The site on the chemotaxis protein CheW from Burkholderiales posed a mixed chemical problem. Aliphatic and aromatic side chains on its helices and strands lay among arginines, histidines and exposed backbone groups, so a binder had to cover nonpolar surface without stranding the polar groups around it. The starting design was a 68-residue minibinder with three helices. Binding was never measured, and every structure and effect described here came from a computational prediction.

Target sequence: MSAASRTAAQLRAEFDRSFAEAAHGETEARDDFLAIRLGGEAHAVRLAEVAHLLPLTALTRLPSPLSVLLGVIGFRGAIVPVYDMRALLGHAASEPPHWLAVAQAEPVAFAFDAFDGHRRRPRSASVPRAHGEPAQQHVREVLCDGEQVWPIVSMASVLDTVKAMVQPSPEGSM

Starting binder: GLEEKFAEVAARVEAAMRAGESFESVLRLAHELGQELLAEIPPEDREEADDFLFWLNRYVMKSPPRFQ

The predicted pose of the binder on its target:
């Protein structure tokens, strides 16, 4: 039977089963990473923290003093704010971002430049940043792939930061 | 029907992956095909189509490395 004769539900079930079987066949736990670029520099994001990837084609701008807030998009019946991940990590970027990652934990999207692909790595390949290195915002681990080291962006950390930006604190609570 | 449209979109995305197209190219194709699908279906089918397209996006994101 050709793929064209299957229902989409059957295809989905076959893929989910096949993907689970591949994971069970491995001797060590693995994490999936999305390799992205922020300000031209390579980074990684755990796919478990990403719900959806979209090209940035339309954006409704909002009046806001928050320069990192680019605007909003419609996504699956909700209005989703879009923040510039490059600015959140302190990267200078003059070109418009081309892609959005919608966070898994909350309906918030983060804009970035480009992809370098998908990486599936043993969990042991994710290690804490070296002691004594300068802190990089939202990066507490690095992904090791041979001699290459990629900062891992924590989506939970960037989410916490943007949520704090829109919620005023009582004076003196800082 | 609707199921045939889903199967056709999935088949085209799978063909692109098997042809060795880049991760970014395949994601863009899936998005464009999804927008075309949503534009041609009636409103009562939109929720089911959105669910399928959400799955399709994750299907591409989690594709085994041997496709790429």
């Amino acid at each position: 039977m050709s793929a064209a004769s299957r229902t989409a539900a059957q295809l989905r079930a076959e893929f989910d089963r096949s993907f689970a079987e591949a994971a069970h066949g491995e001797t060590e736990a693995r994490d999936d990473f999305l390799a992205i670029r922020l300000g031209g520099e390579a980074h990684a994001v755990r796919l478990a923290e990403v719900a959806h990837l979209l090209p940035l084609t339309a954006l409704t701008r909002l009046p806001s003093p928050l320069s990192v807030l680019l605007g909003v998009i419609g996504f699956r019946g909700a209005i989703v704010p879009v923040y510039d991940m490059r600015a959140l990590l302190g990267h200078a970027a003059s070109e418009p971002p081309h892609w959005l990652a919608v966070a898994q934990a909350e309906p918030v999207a983060f804009a970035f430049d480009a992809f370098d692909g998908h990486r599936r790595r043993p969990r042991s390949a994710s290690v804490p940043r070296a002691h004594g290195e300068p802190a990089q915002q939202h990066v507490r681990e690095v992904l090791c792939d041979g001699e290459q080291v990629w900062p891992i962006v924590s989506m939970a950390s960037v989410l916490d930061t943007v949520k704090a930006m829109v919620q005023p604190s009582p004076e003196g609570s800082m | 029907g609707l199921e045939e449209k889903f199967a056709e979109v999935a088949a085209r995305v799978e063909a692109a992956m098997r042809a060795g197209e880049s991760f970014e190219s395949v994601l863009r194709l899936a998005h464009e095909l999804g927008q075309e699908l949503l534009a041609e279906i009636p409103p009562e089918d939109r929720e089911e189509a959105d669910d399928f397209l959400f799955w399709l996006n994750r299907y591409v994101m989690k594709s085994p490395p041997r496709f790429q």

Binder helix 1 lay along the target's N-terminal region, helix 2 rested on target L53, W99 and F115, and helix 3 ran from target A8 past F15 and H52 to H118. Each step changed several binder residues in the reference, the best design up to that point.

Step 1 introduced A7P, W55Y and N57W, and predicted affinity fell sharply. In helix 3, W55 had covered target L11, R12 and F15, whereas the smaller tyrosine reached only R12. W57 gained nonpolar contacts and a hydrogen bond to target H52, but gave up the asparagine's bond to the target L53 backbone. P7 touched target L11, although proline probably strained helix 1. The pose shifted, and the starting design remained the reference.

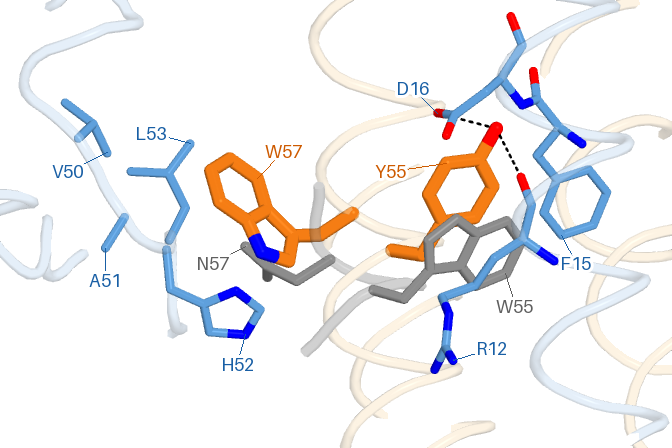
N57W and W55Y near target R12, F15, H52 and L53, with old side chains in gray, new ones in orange and target residues in blue. Here and below, any dashes link polar atoms that lie close in one sampled model; the discussion ignores those that don't recur across predictions.

Step 2 combined D51E, F52Y and K62Y, all in helix 3, and the variant was expected to be a stronger binder. E51 kept the salt bridge to target R76 and also reached A8. F52 had contacted only target A8, while Y52 packed against T7, A8 and L11 and hydrogen-bonded to the backbone of A3 and S5. Y62 extended the lysine's contact with target F19 to F15, D32 and L47, bonding to the L47 backbone. Tyrosine plausibly suited both sites by pairing a ring for nonpolar surface with a hydroxyl for exposed backbone. This variant, in a shifted pose, became the reference.

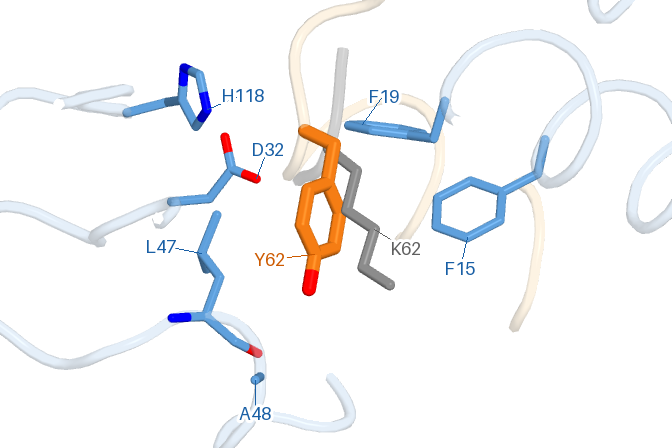
K62Y beside target F15, F19, D32 and L47.

In step 3, E14Q, Y52F and L56D were expected to reduce affinity greatly. No reliable binding arrangement emerged, so explanations rested on the old contacts. Y52F removed the hydroxyl from a residue bonded to the target backbone, and E14Q altered another partner of target A3. L56 had only grazed the target, but aspartate there may have destabilized the binder's own fold.

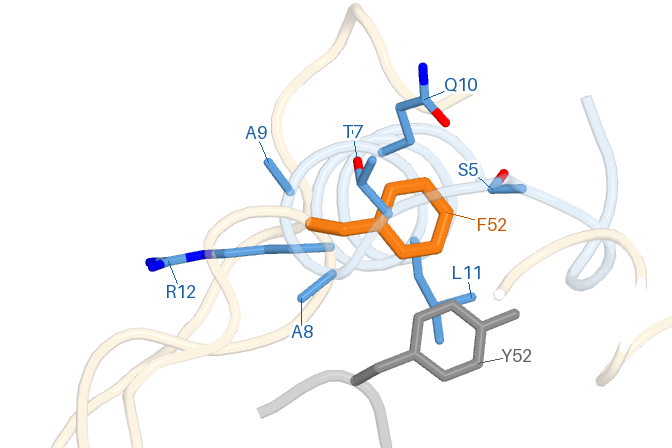
Y52F near target S5, T7, A8 and L11, with the variant laid onto the earlier design's pose.

With E24Q, H31F and E51K in step 4, predicted affinity fell. In helix 2, Q24 retained the glutamate's contacts with target W99 and F115 and added a backbone hydrogen bond, while F31 reached target L54 as well as P55. K51, however, lost the salt bridge and brought a positive charge near target R76. That reversal was the likeliest cause, though it was not tested alone.

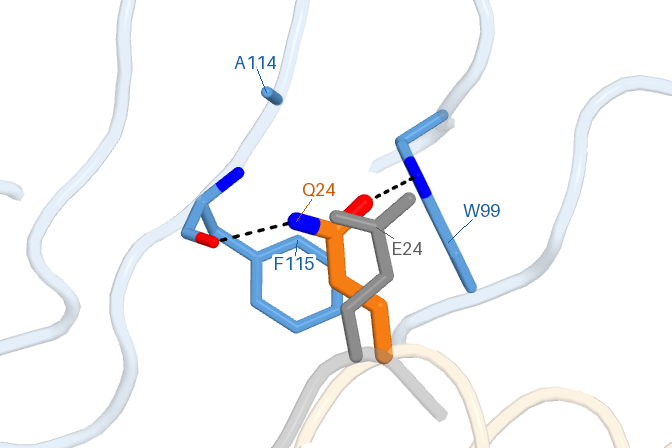
E24Q beside target W99 and F115.

Step 5, E48K with Q68E, gave a design expected to be a weaker binder. E48 had lightly brushed target T7 and A8, and Q68 had brushed target H118; neither replacement held a contact. Binder Y52 also lost its bond to the target S5 backbone, so the effect may have been indirect.

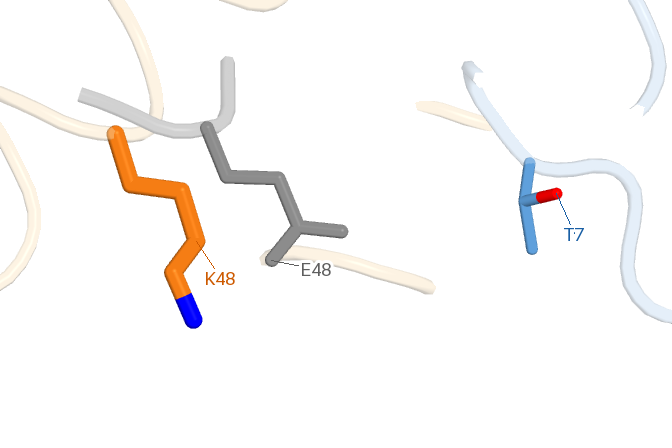
E48K near target T7.

R28E and P65A followed in step 6, and predicted affinity rose. Position 28 in helix 2 lay against target W99 with either charge. Near the end of helix 3, P65 had only skimmed target S18 and A22, whereas A65 settled against H118. The binder's M61 backbone now bonded to target H118, R66 formed a salt bridge with target D32, and F67 met target F15. Removing proline may have let this end of the helix seat better. Both substitutions passed into the reference.

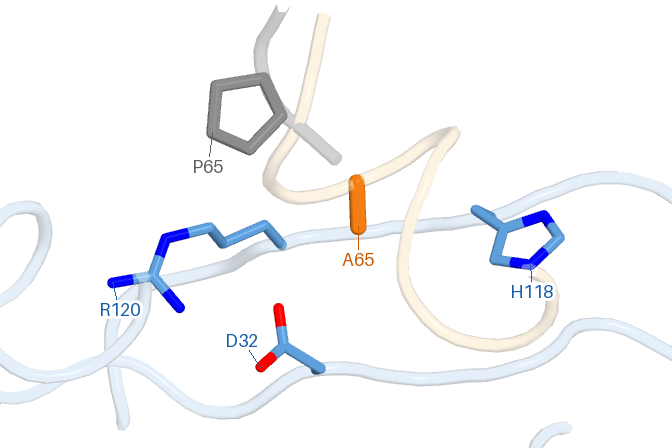
P65A near target D32, H118 and R120, with the old binder laid onto the new pose.

Step 7 made F54Y, S63T and P64Y in helix 3, which together were expected to reduce affinity. F54 had rested on target A51, H52, F75 and R76, and Y54 lost H52 without gaining a hydrogen bond. Y64 gave up the proline's contact with target H118, and position 63 had no lasting contact before or after.

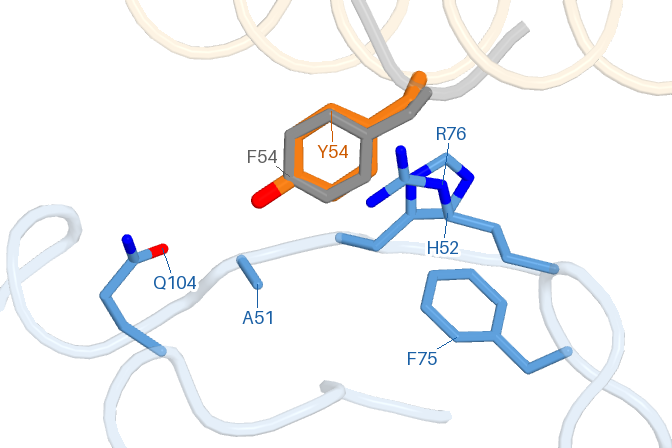
F54Y among target A51, H52, F75, R76 and Q104.

Step 8 paired F54Y and P64Y with E8R, and predicted affinity dropped below that of the reference. Y54 held only target F75 and R76, and Y64 again made no stable contact. R8, replacing a helix 1 glutamate that had no steady partner, merely grazed target A4 and apparently offered little compensation.

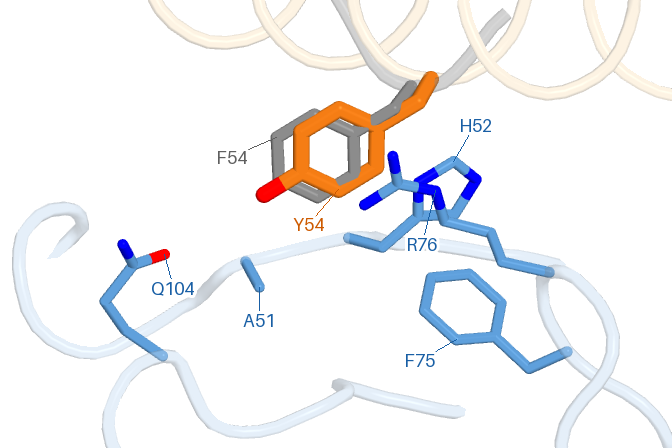
F54Y with target A51, H52, F75 and R76 around it.

The step 9 variant, carrying F54Y, S63T and F67M, was expected to be a weaker binder. Of the phenylalanine's partners, Y54 kept only target R76, and T63 stayed off the interface. F67 had lain across target S18, F15 and F19, whereas the more flexible methionine found no steady place.

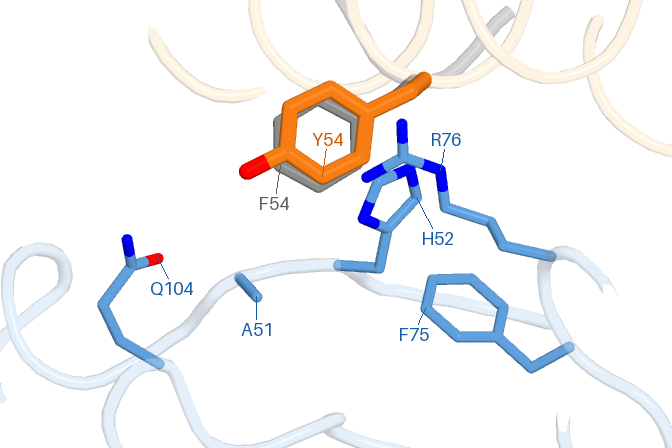
F54Y near target F75, R76 and Q104.

Step 10 tried F6L, E14N and L27F, and predicted affinity declined. Binder E14 had contacted target M1 and bonded to the A3 backbone, both of which the shorter asparagine lost, and L6 lost a faint contact with target R6. F27 met the same target residues as leucine, L53, W99 and F115, so its bulk brought no new partner. Farther away, the bridge between binder E51 and target R76 disappeared.

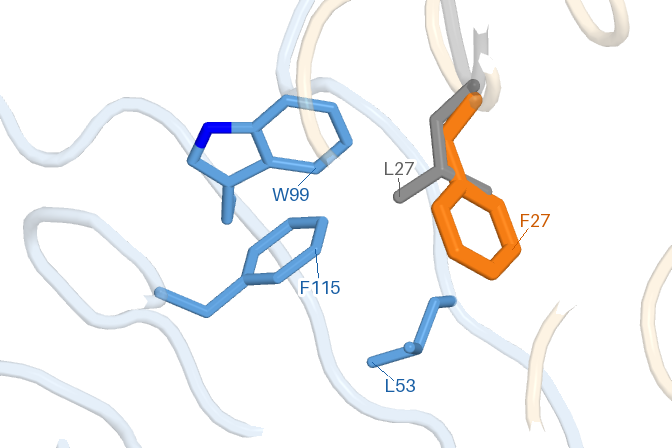
L27F against target L53, W99 and F115.

In step 11, F54Y, P64Y and F67M were expected to enhance affinity. Y54 packed against target A51 and R76 and, unlike in earlier variants, hydrogen-bonded to Q104. Y64 kept only a faint contact with target H118, and M67 lost the phenylalanine's contacts. Elsewhere, binder E48 bonded to the target A8 backbone and binder Y59 reached target F19. These gains may have outweighed the losses, but each substitution had also appeared in variants with lower predicted affinity, and the contacts did not fully explain why this combination differed. It became the reference.

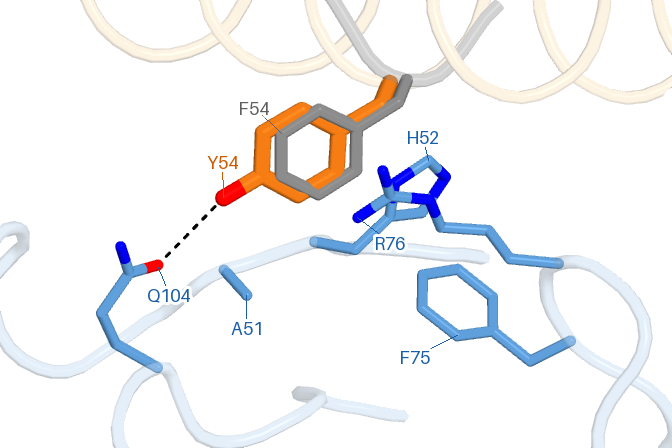
F54Y beside target A51, R76 and Q104.

Step 12 brought E14M, W55Q and M61I, and predicted affinity fell. Q55 retained target F15 but released L11 and R12; as in step 1, a smaller side chain covered less than tryptophan. Branched I61 kept target L47 and L53 but missed V50 and H52, which methionine had reached. M14 exchanged target M1 for L11.

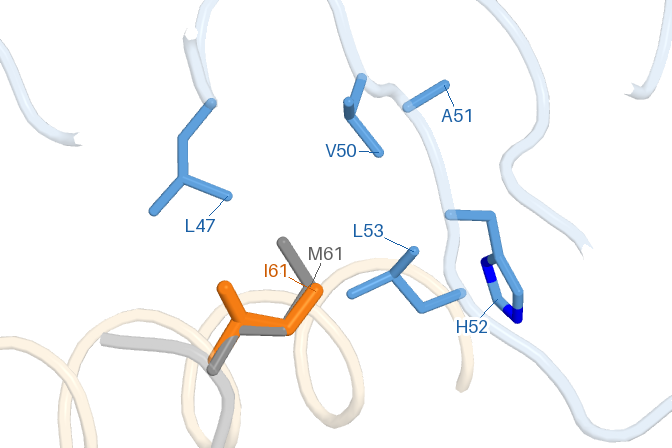
M61I among target L47, V50, H52 and L53.

F23N and E28S, in step 13, yielded a design expected to be a much weaker binder. F23 had spanned target L34, L53, F115 and H118. Asparagine kept F115 and hydrogen-bonded to H118 but left the leucines, probably a poor exchange on so nonpolar a patch. The short S28 scarcely reached target P55 and W99, against which glutamate had rested.

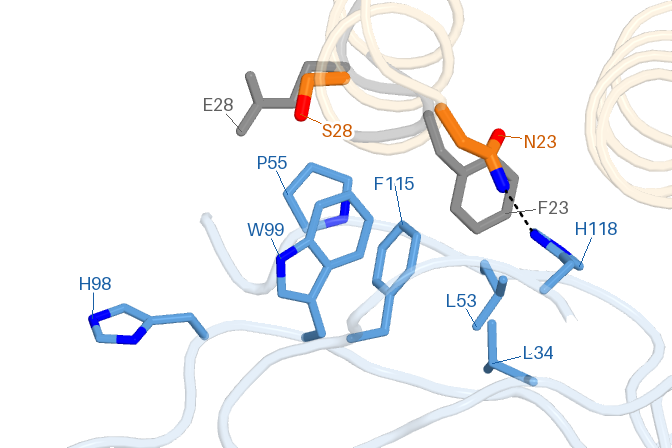
F23N and E28S near target L34, L53, P55, W99, F115 and H118.

After R66M and Q68L in step 14, predicted affinity fell steeply. R66 had formed a salt bridge with target D32, bonded to the F19 backbone and packed against F19 and R120. Methionine only brushed target S18. L68 made firmer contact with target H118 than glutamine had, but neither this nor relief from the like charge of target R120 appeared to offset the lost polar interactions.

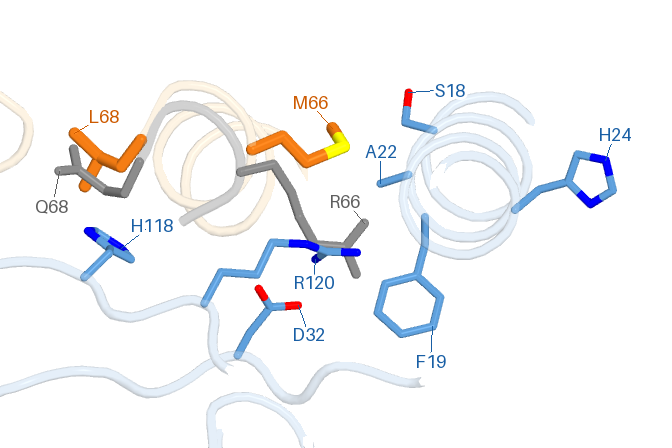
R66M and Q68L near target S18, F19, D32, H118 and R120.

Step 15 introduced L27K and L56I, which were expected to reduce affinity severely. The variant could not be placed on the target with confidence. L27 had sat against target L53, W99 and F115, where burying a lysine charge would probably be costly. L56I, at a contact with target M1, was chemically milder, although its share was unresolved.

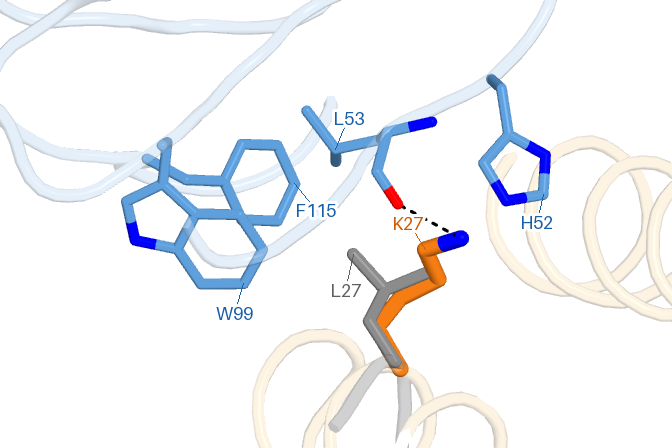
L27K beside target L53, W99 and F115.

Step 16 combined F23I, E48Y and N57H, and the result was expected to be a far weaker binder. I23 lost the ring's nonpolar partners and barely reached target H118, suggesting, with step 13, that this position needed size as well as hydrophobicity. Y48 traded a bond to the target A8 backbone for packing on A4 and A8. H57 still touched target H52 but lost the asparagine's hydrogen bonds to it and to the L53 backbone.

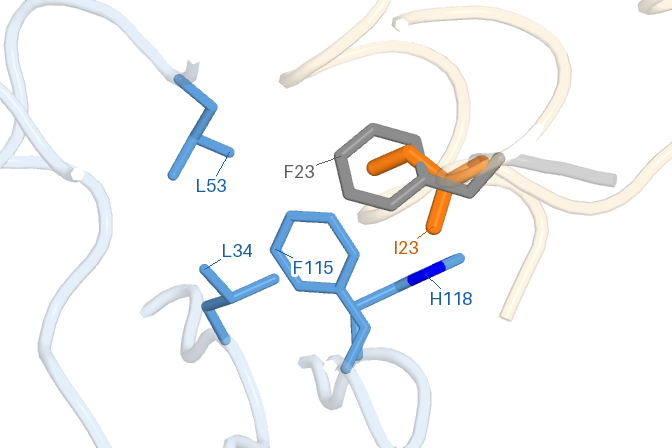
F23I near target L34, L53, F115 and H118.

The step 11 design was therefore the best overall, carrying R28E, D51E, F52Y, F54Y, K62Y, P64Y, P65A and F67M. Its interface was modelled with confidence, and it was expected to be a much stronger binder than the starting design.

Final binder: GLEEKFAEVAARVEAAMRAGESFESVLELAHELGQELLAEIPPEDREEADEYLYWLNRYVMYSYARMQ

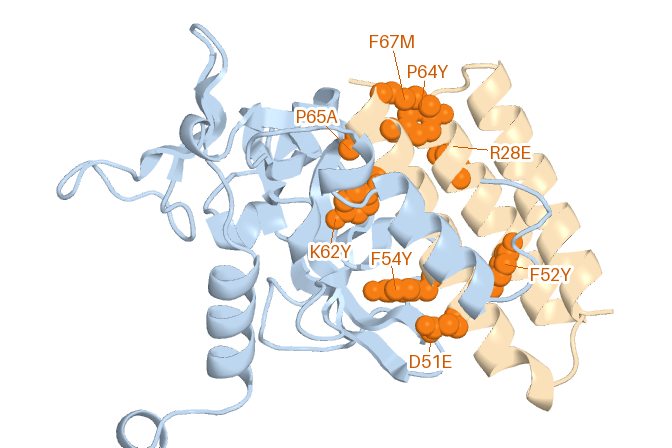
The final complex, with the target in pale blue, the binder in pale orange and side chains that differ from the start as orange spheres.

Because substitutions were always made in groups, the preferences at individual positions remained inferences. In helix 2, the predictions favored a large aromatic residue at binder position 23 and leucine at 27, covering the patch around target L53 and F115. In helix 3, they favored tryptophan at 55 over target L11, R12 and F15, methionine at 61 against target L47 and L53, and alanine over proline at 65. Tyrosines at 52 and 62 suited places where nonpolar surface met exposed backbone, while tyrosine at 54 was favored in only one combination.

The favored polar anchors were an acid at binder position 51 for target R76, asparagine at 57 for target H52 and the L53 backbone, and arginine at 66 for target D32. The predictions argued against shrinking the aromatic residues at 23 and 55, placing charge at 27 or 56, putting proline in helix 1, and giving up these polar anchors for extra packing.